Scientist: The site on Ribonuclease VapC from Mobiluncus mixes exposed aromatic and aliphatic side chains with acidic and basic ones. How does a nanobody cover the greasy part while satisfying the charges around it?

The target sequence is: MTLVVDASVIAEVVMGTDKGILFARDLRHDRLAAPNIIVAEVTQVVRKNTLRGTIPDERARFGLENFAALNIFLFDMEDFMVEAWELRHHVTAYDAIYVVLARQLKSRLLTMDQRLVEAAPDCAFLP

The starting nanobody is: DVQLQASGGGSVQAGGSLRLSCVASQNIFESASAGWYRQVPGSQRERVALIWYESTSYAGSVEGRFTISRDNAKNSIYLQMNNLKPEDSAVYYCRATLRNKYWGQGTQVTVSS

Colleague: Every structure and outcome here is computed, and none is measured. Numbering runs sequentially along each chain, without an antibody scheme. The binder's Trp52, in CDR2, covers a patch that includes target Phe73, Phe75 and Leu105. Around it, binder Glu54 pairs with target Arg31, while binder Arg47, Arg95 and Lys101 meet acidic residues.

Scientist: What does S31K/L50P/K101A do?

Colleague: It is predicted to weaken binding greatly, so the starting design stays the incumbent. Binder Ser31 and Leu50 only graze the target, whereas Lys101 in CDR3 forms salt bridges with target Asp76 and Glu78. The variant has no reliable pose. Alanine cannot make those bridges and proline may distort the backbone, but their effects are not separated.

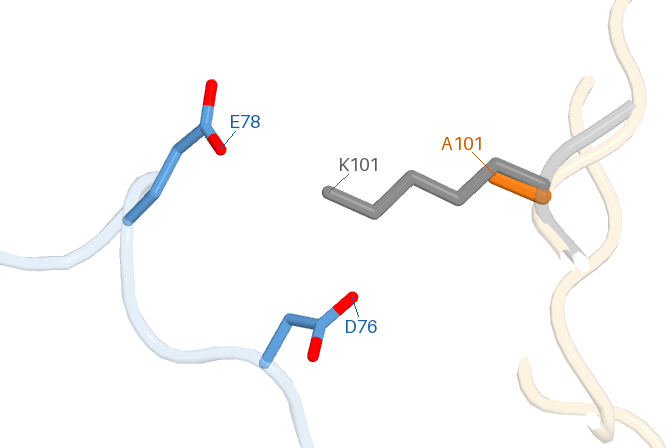
K101A beside target Asp76 and Glu78, with the old side chain gray, the new one orange and target residues blue. Only one of the repeated predictions is pictured each time, with dashes for its possible hydrogen bonds; some don't hold up in repeat predictions, and the text doesn't count them.

Scientist: And Y53S/S57K/R95I?

Colleague: The calculation strongly disfavors it. In the incumbent, Tyr53 rests against target Arg31, Ser57 hydrogen-bonds to target Gln104, and Arg95 pairs with target Asp79. All three change together and no dependable complex emerges, so this variant alone cannot assign blame.

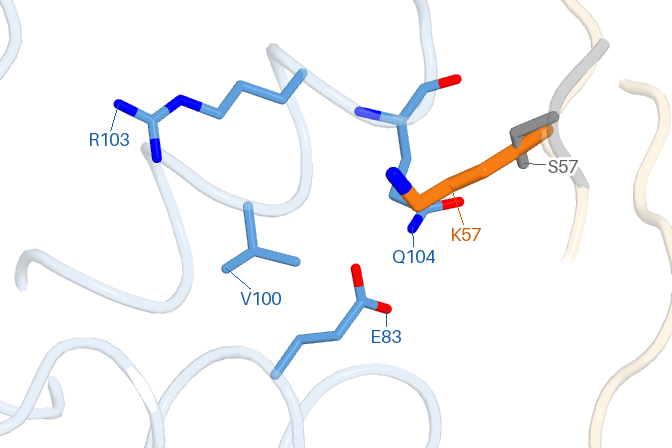
S57K laid onto the incumbent's pose, near target Glu83, Val100, Arg103 and Gln104.

Scientist: What about E54Q, in CDR2?

Colleague: Binding is predicted to weaken. Binder Glu54 hydrogen-bonds to target Thr2 and forms a salt bridge with target Arg31. Glutamine keeps the shape but drops the charge, which suggests the charge matters, although the variant's pose is uncertain.

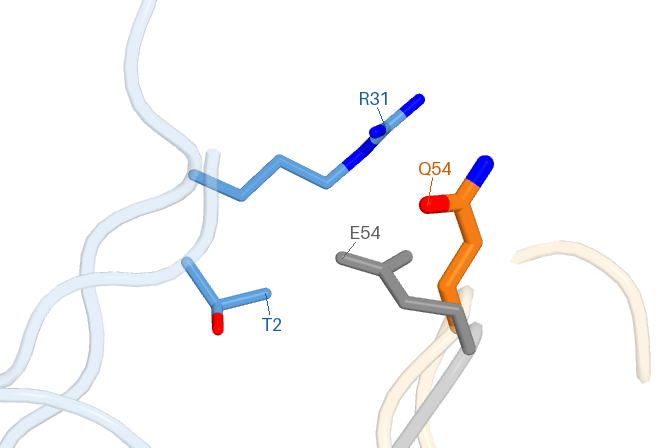
E54Q with target Thr2 and Arg31.

Scientist: How does the neighboring edit S55D fare?

Colleague: It is disfavored by the calculation. Binder Ser55 lies against target Leu105 and hydrogen-bonds to its backbone. The new contacts are unresolved, but a carboxylate cannot donate a hydrogen bond and is probably costly to shield from water beside a leucine.

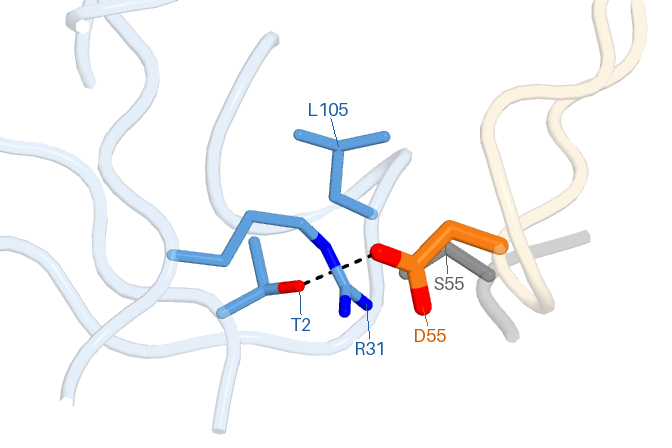
S55D with target Thr2, Arg31 and Leu105.

Scientist: What happens with E54Y?

Colleague: Predicted binding weakens, and the binder finds no settled placement. Tyrosine could in principle stack against target Arg31, but a bulky neutral ring apparently does not replace glutamate's ion pair.

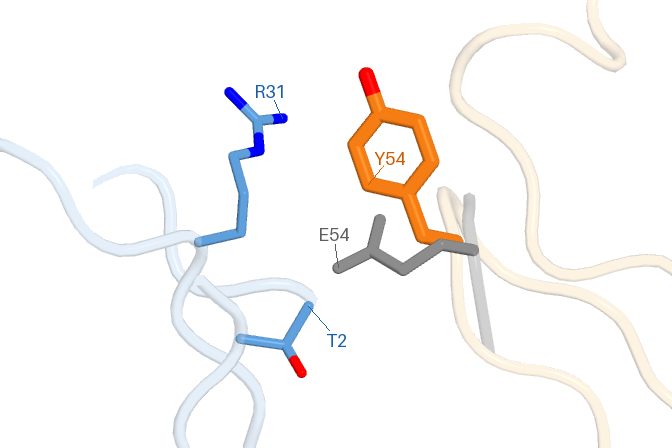
E54Y beside target Thr2 and Arg31.

Scientist: And S55M?

Colleague: Predicted binding is about unchanged, so the edit is not kept. Methionine lies against target Thr2 and Leu105, but the serine's hydrogen bond disappears, as does the one from binder Thr56's backbone to target Lys106. Added packing plausibly offsets the lost polar contacts.

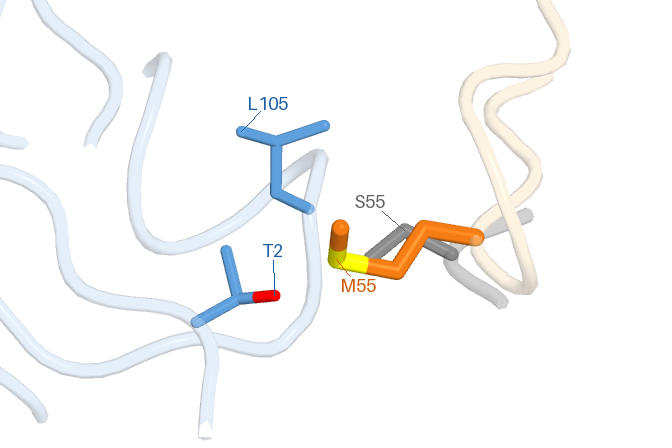
S55M with target Thr2 and Leu105.

Scientist: What does S57K do by itself?

Colleague: It is predicted to weaken binding sharply, so it could account for the earlier triple edit's result. Binder Ser57, in CDR2, sits against Gln104 on a target helix. A long, charged lysine may not fit there, though there is no trustworthy pose to confirm that.

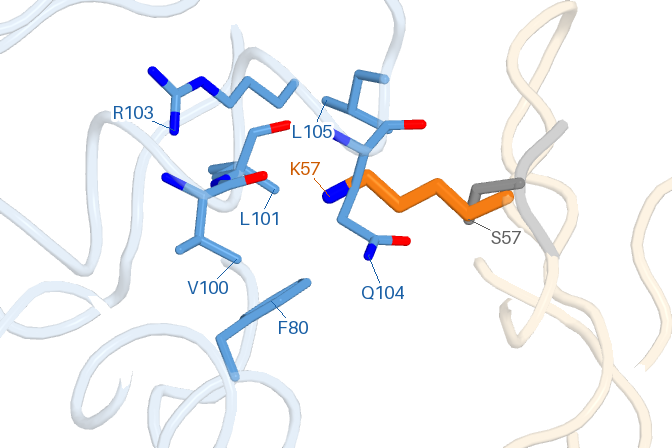
S57K laid onto the incumbent's pose, among target Phe80, Val100, Gln104 and Leu105.

Scientist: How about the charge reversal K101D?

Colleague: The calculation is essentially indifferent, and the incumbent stands. The salt bridges to target Asp76 and Glu78 vanish, aspartate makes no lasting contact, and binder Glu54 loses its hydrogen bond to target Thr2. Those bridges seem to contribute little, as is common when water competes for exposed charges.

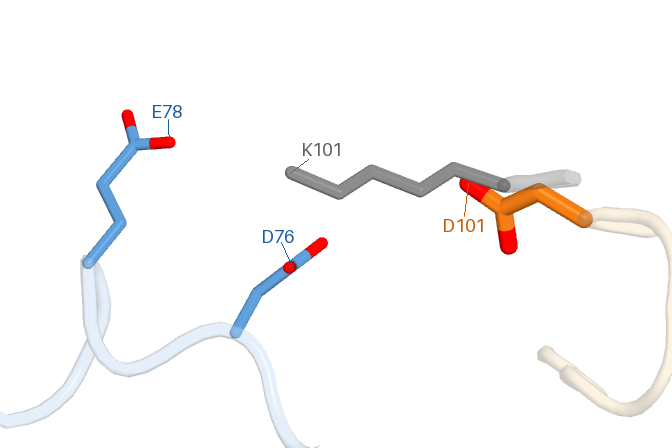
K101D with target Asp76 and Glu78.

Scientist: And R95I alone, in CDR3?

Colleague: Predicted binding stays level, and arginine is retained. Isoleucine gives up the bridge to target Asp79, and binder Glu54 again lets go of target Thr2. Meanwhile, the binder's framework residues Tyr37 and Arg47 settle against target Asp79 and Phe80 respectively, which may compensate.

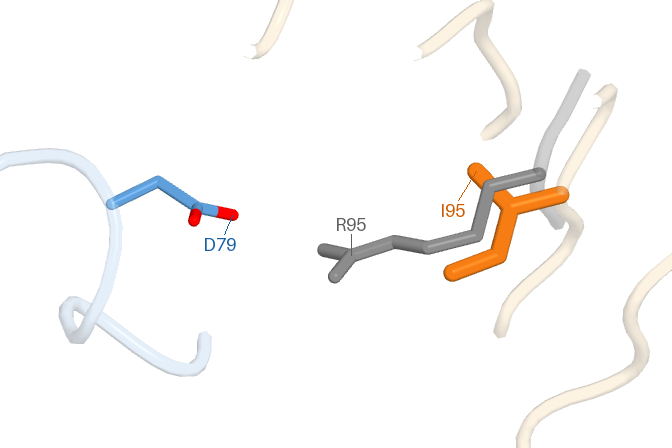
R95I beside target Asp79.

Scientist: What comes of W52I?

Colleague: It is heavily disfavored by the calculation. Binder Trp52 spans target Thr2, Arg31, Ala33, Phe73, Phe75 and Leu105, and with isoleucine no convincing complex is modelled. Being hydrophobic seems insufficient here, perhaps because a short branched chain cannot cover the patch as a flat ring does.

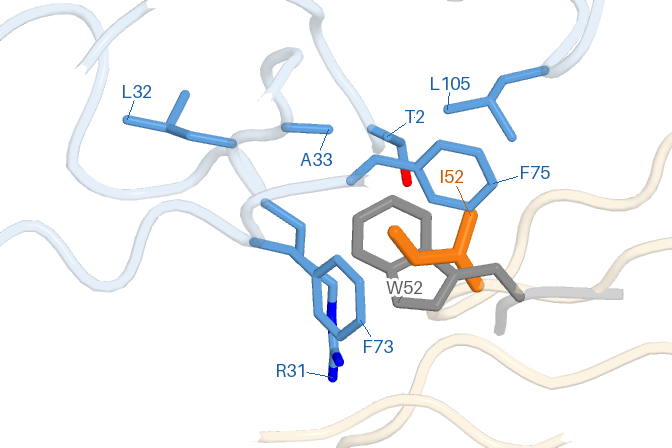
W52I among target Thr2, Arg31, Phe73, Phe75 and Leu105.

Scientist: What about S31N/S33G/R95Y?

Colleague: That is predicted to weaken binding, leaving the pose in doubt. Binder Ser31 and Ser33, in CDR1, both meet target Phe73, the former only faintly. Glycine removes a contacting side chain and may loosen the loop, while tyrosine cannot keep the salt bridge to target Asp79. Any of the edits could contribute.

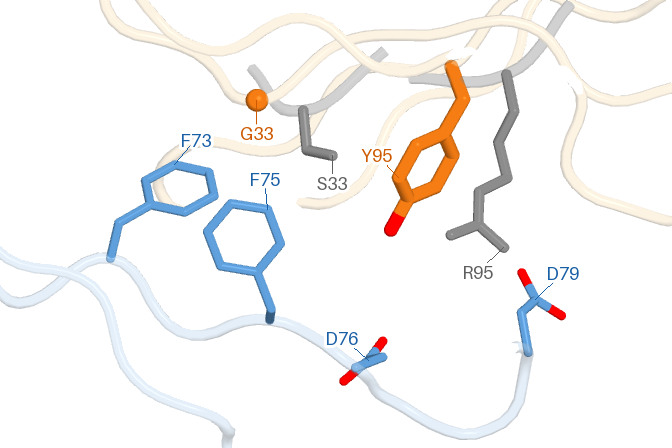
S33G/R95Y with target Phe73, Phe75, Asp76 and Asp79.

Scientist: And E54N?

Colleague: The calculation disfavors it and offers no clear geometry. Asparagine is shorter than glutamate and neutral. Since glutamine and tyrosine also lose ground, the simplest inference is that target Arg31 prefers a negative partner here.

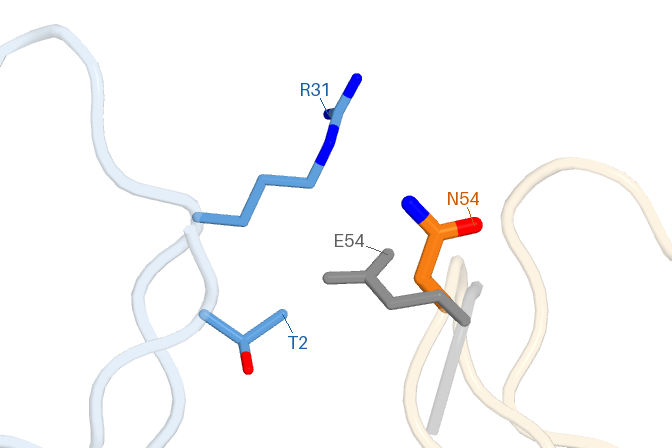
E54N near target Thr2 and Arg31.

Scientist: How does S31K/W52F/N100E fare?

Colleague: It is predicted to strengthen binding and becomes the incumbent. Binder Phe52 keeps an aromatic face on target Arg31, Phe73, Phe75 and Leu105, without tryptophan's reach to Thr2 and Ala33. Binder Lys31 only brushes target Phe73, as serine does, and position 100 in CDR3 has no persistent contact either way. Binder Glu54 also loses its hydrogen bond to target Thr2. These contacts do not explain the gain, and no single edit can take credit.

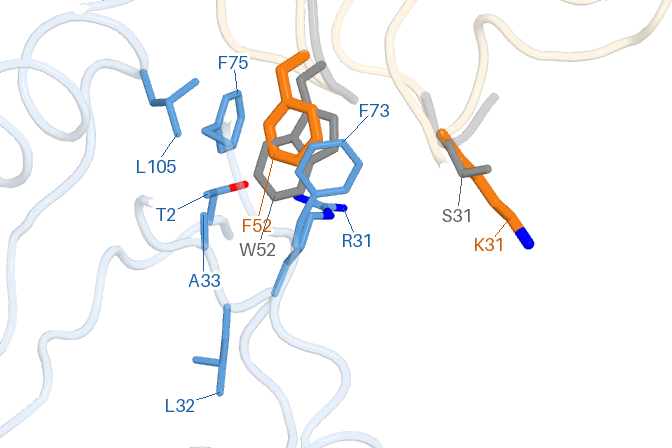
S31K/W52F with target Arg31, Phe73, Phe75 and Leu105.

Scientist: What does A32Q/Y53F/R95H do on that background?

Colleague: Predicted binding weakens, so none of these edits is carried forward. Binder position 32 loses its faint touch on target Phe73, and His95 lacks the bridge to target Asp79. Binder Phe53 keeps target Arg31 and reaches Phe73, while binder Ser33 leaves that ring. New contacts from binder Tyr37 to target Asp79 and from binder Arg47 to target Phe80 apparently do not cover the losses.

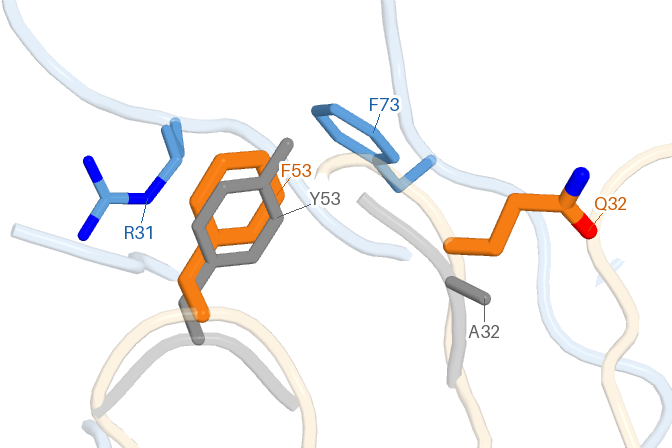
A32Q/Y53F with target Arg31 and Phe73.

Scientist: And T97D, in CDR3?

Colleague: It is favored by the calculation and joins the incumbent. Threonine merely skims target Phe73, whereas aspartate sits near target Asp76, where like charges should repel. Elsewhere, binder Tyr37 gains a hydrogen bond and packing with target Asp79, and binder Arg47 trades a hydrogen bond to that residue's backbone for packing. Binder Arg95 loses its bridge to target Asp79, and binder Lys101 stops packing against target Asp76. The benefit may come from this rearrangement, since the aspartate's own contact does not explain it.

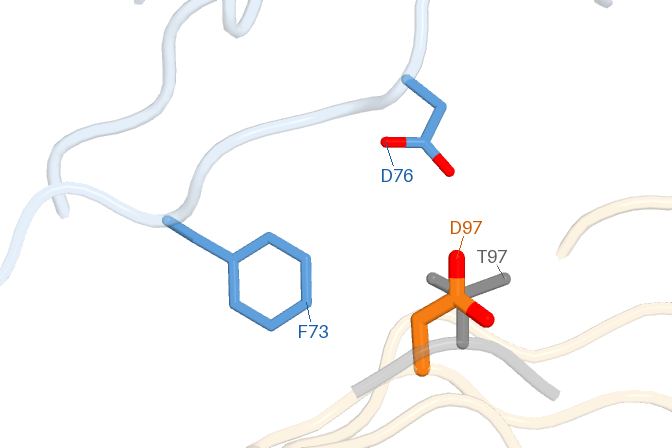
T97D with target Phe73 and Asp76.

Scientist: What about S33A, in CDR1?

Colleague: Binding is predicted to strengthen, and the edit is kept. Serine and alanine both nestle against target Phe73 and Phe75. With the partners unchanged, the likely advantage is that a methyl group suits those rings better than a hydroxyl that must shed water.

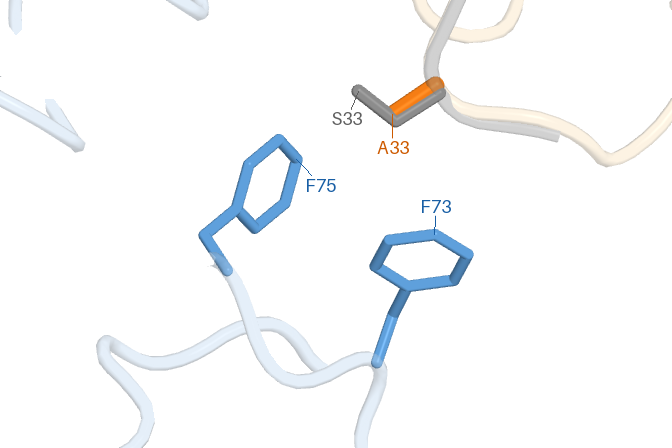
S33A beside target Phe73 and Phe75.

Scientist: How does S57L turn out?

Colleague: The calculation strongly disfavors it. Binder Ser57 still rests on target Gln104, and the leucine variant cannot be placed reliably. Both a charged and a hydrophobic replacement fare badly, which points to limited room, though loss of the hydroxyl may also count.

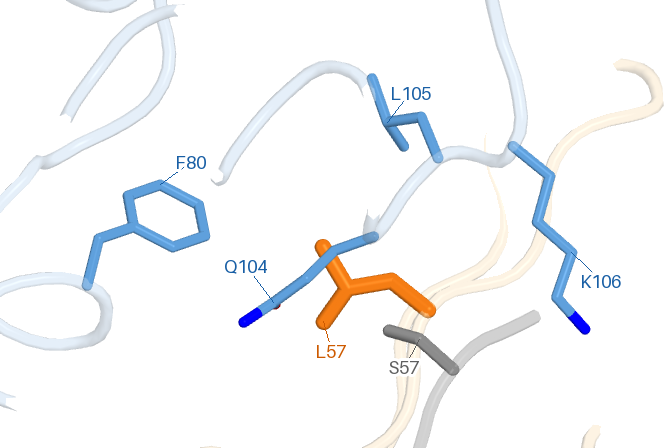
S57L with target Phe80, Gln104, Leu105 and Lys106.

Scientist: And D97Y?

Colleague: It is predicted to weaken binding greatly. Tyrosine removes the like charge near target Asp76, yet no credible pose remains. The ring may be too large, or it may undo the arrangement that accompanies aspartate.

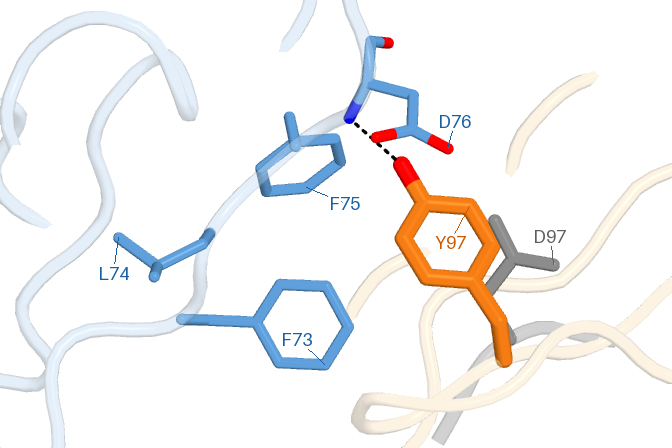
D97Y with target Phe73, Leu74, Phe75 and Asp76.

Scientist: What does Y53N do?

Colleague: It is disfavored by the calculation, so tyrosine stays. Asparagine still touches target Arg31 and adds a hydrogen bond to target Thr2. The backbone of binder Lys31 also bonds to target Arg31, and binder Phe52 and Glu54 reach target Ala33 and Met1 respectively. However, the salt bridges from binder Glu54 to target Arg31 and from binder Arg95 to target Asp76 are lost. The first may matter more, given the earlier edits at position 54.

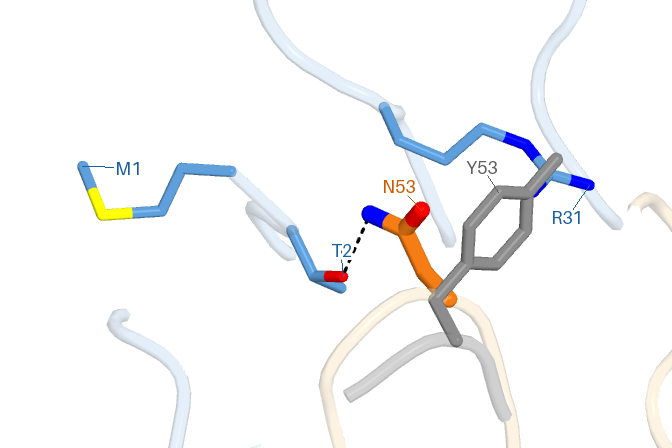
Y53N with target Met1, Thr2 and Arg31.

Scientist: Which design is best overall?

Colleague: The one carrying S31K/S33A/W52F/T97D/N100E. The calculation favors it by a wide margin over the start, with moderate confidence in the modelled interface.

Its sequence is: DVQLQASGGGSVQAGGSLRLSCVASQNIFEKAAAGWYRQVPGSQRERVALIFYESTSYAGSVEGRFTISRDNAKNSIYLQMNNLKPEDSAVYYCRADLREKYWGQGTQVTVSS

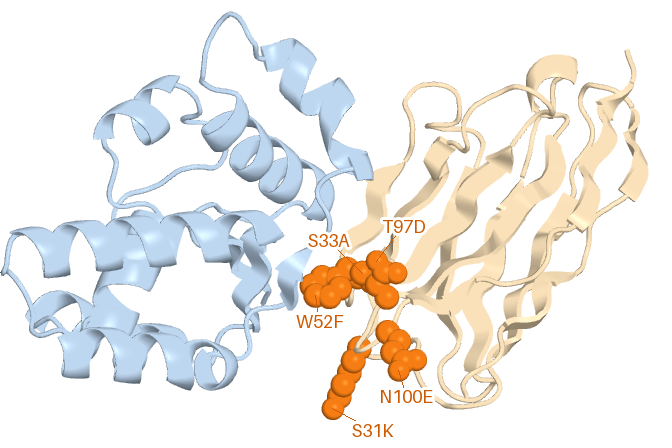
The whole final complex, with the target pale blue, the binder pale orange and side chains that differ from the start as orange spheres.

Scientist: So what does this target want from a binder?

Colleague: The predictions favor an aromatic ring at binder position 52, over target Phe73, Phe75 and Leu105, with a small nonpolar alanine at 33 beside it. Target Arg31 is best served by binder Tyr53 and a negative Glu54. Along target Gln104 to Lys106, they favor a small serine at binder position 57 and accept serine or methionine at 55.

On the acidic side, binder Tyr37 and Arg47 engage target Asp79, while binder Arg95 and Lys101 pair with target Asp76, although each of the latter two is replaceable in the starting design. Aspartate is favored at binder position 97 despite its charge. The predictions argue against isoleucine at 52, asparagine at 53, neutral residues at 54, aspartate at 55, larger side chains at 57 and tyrosine at 97.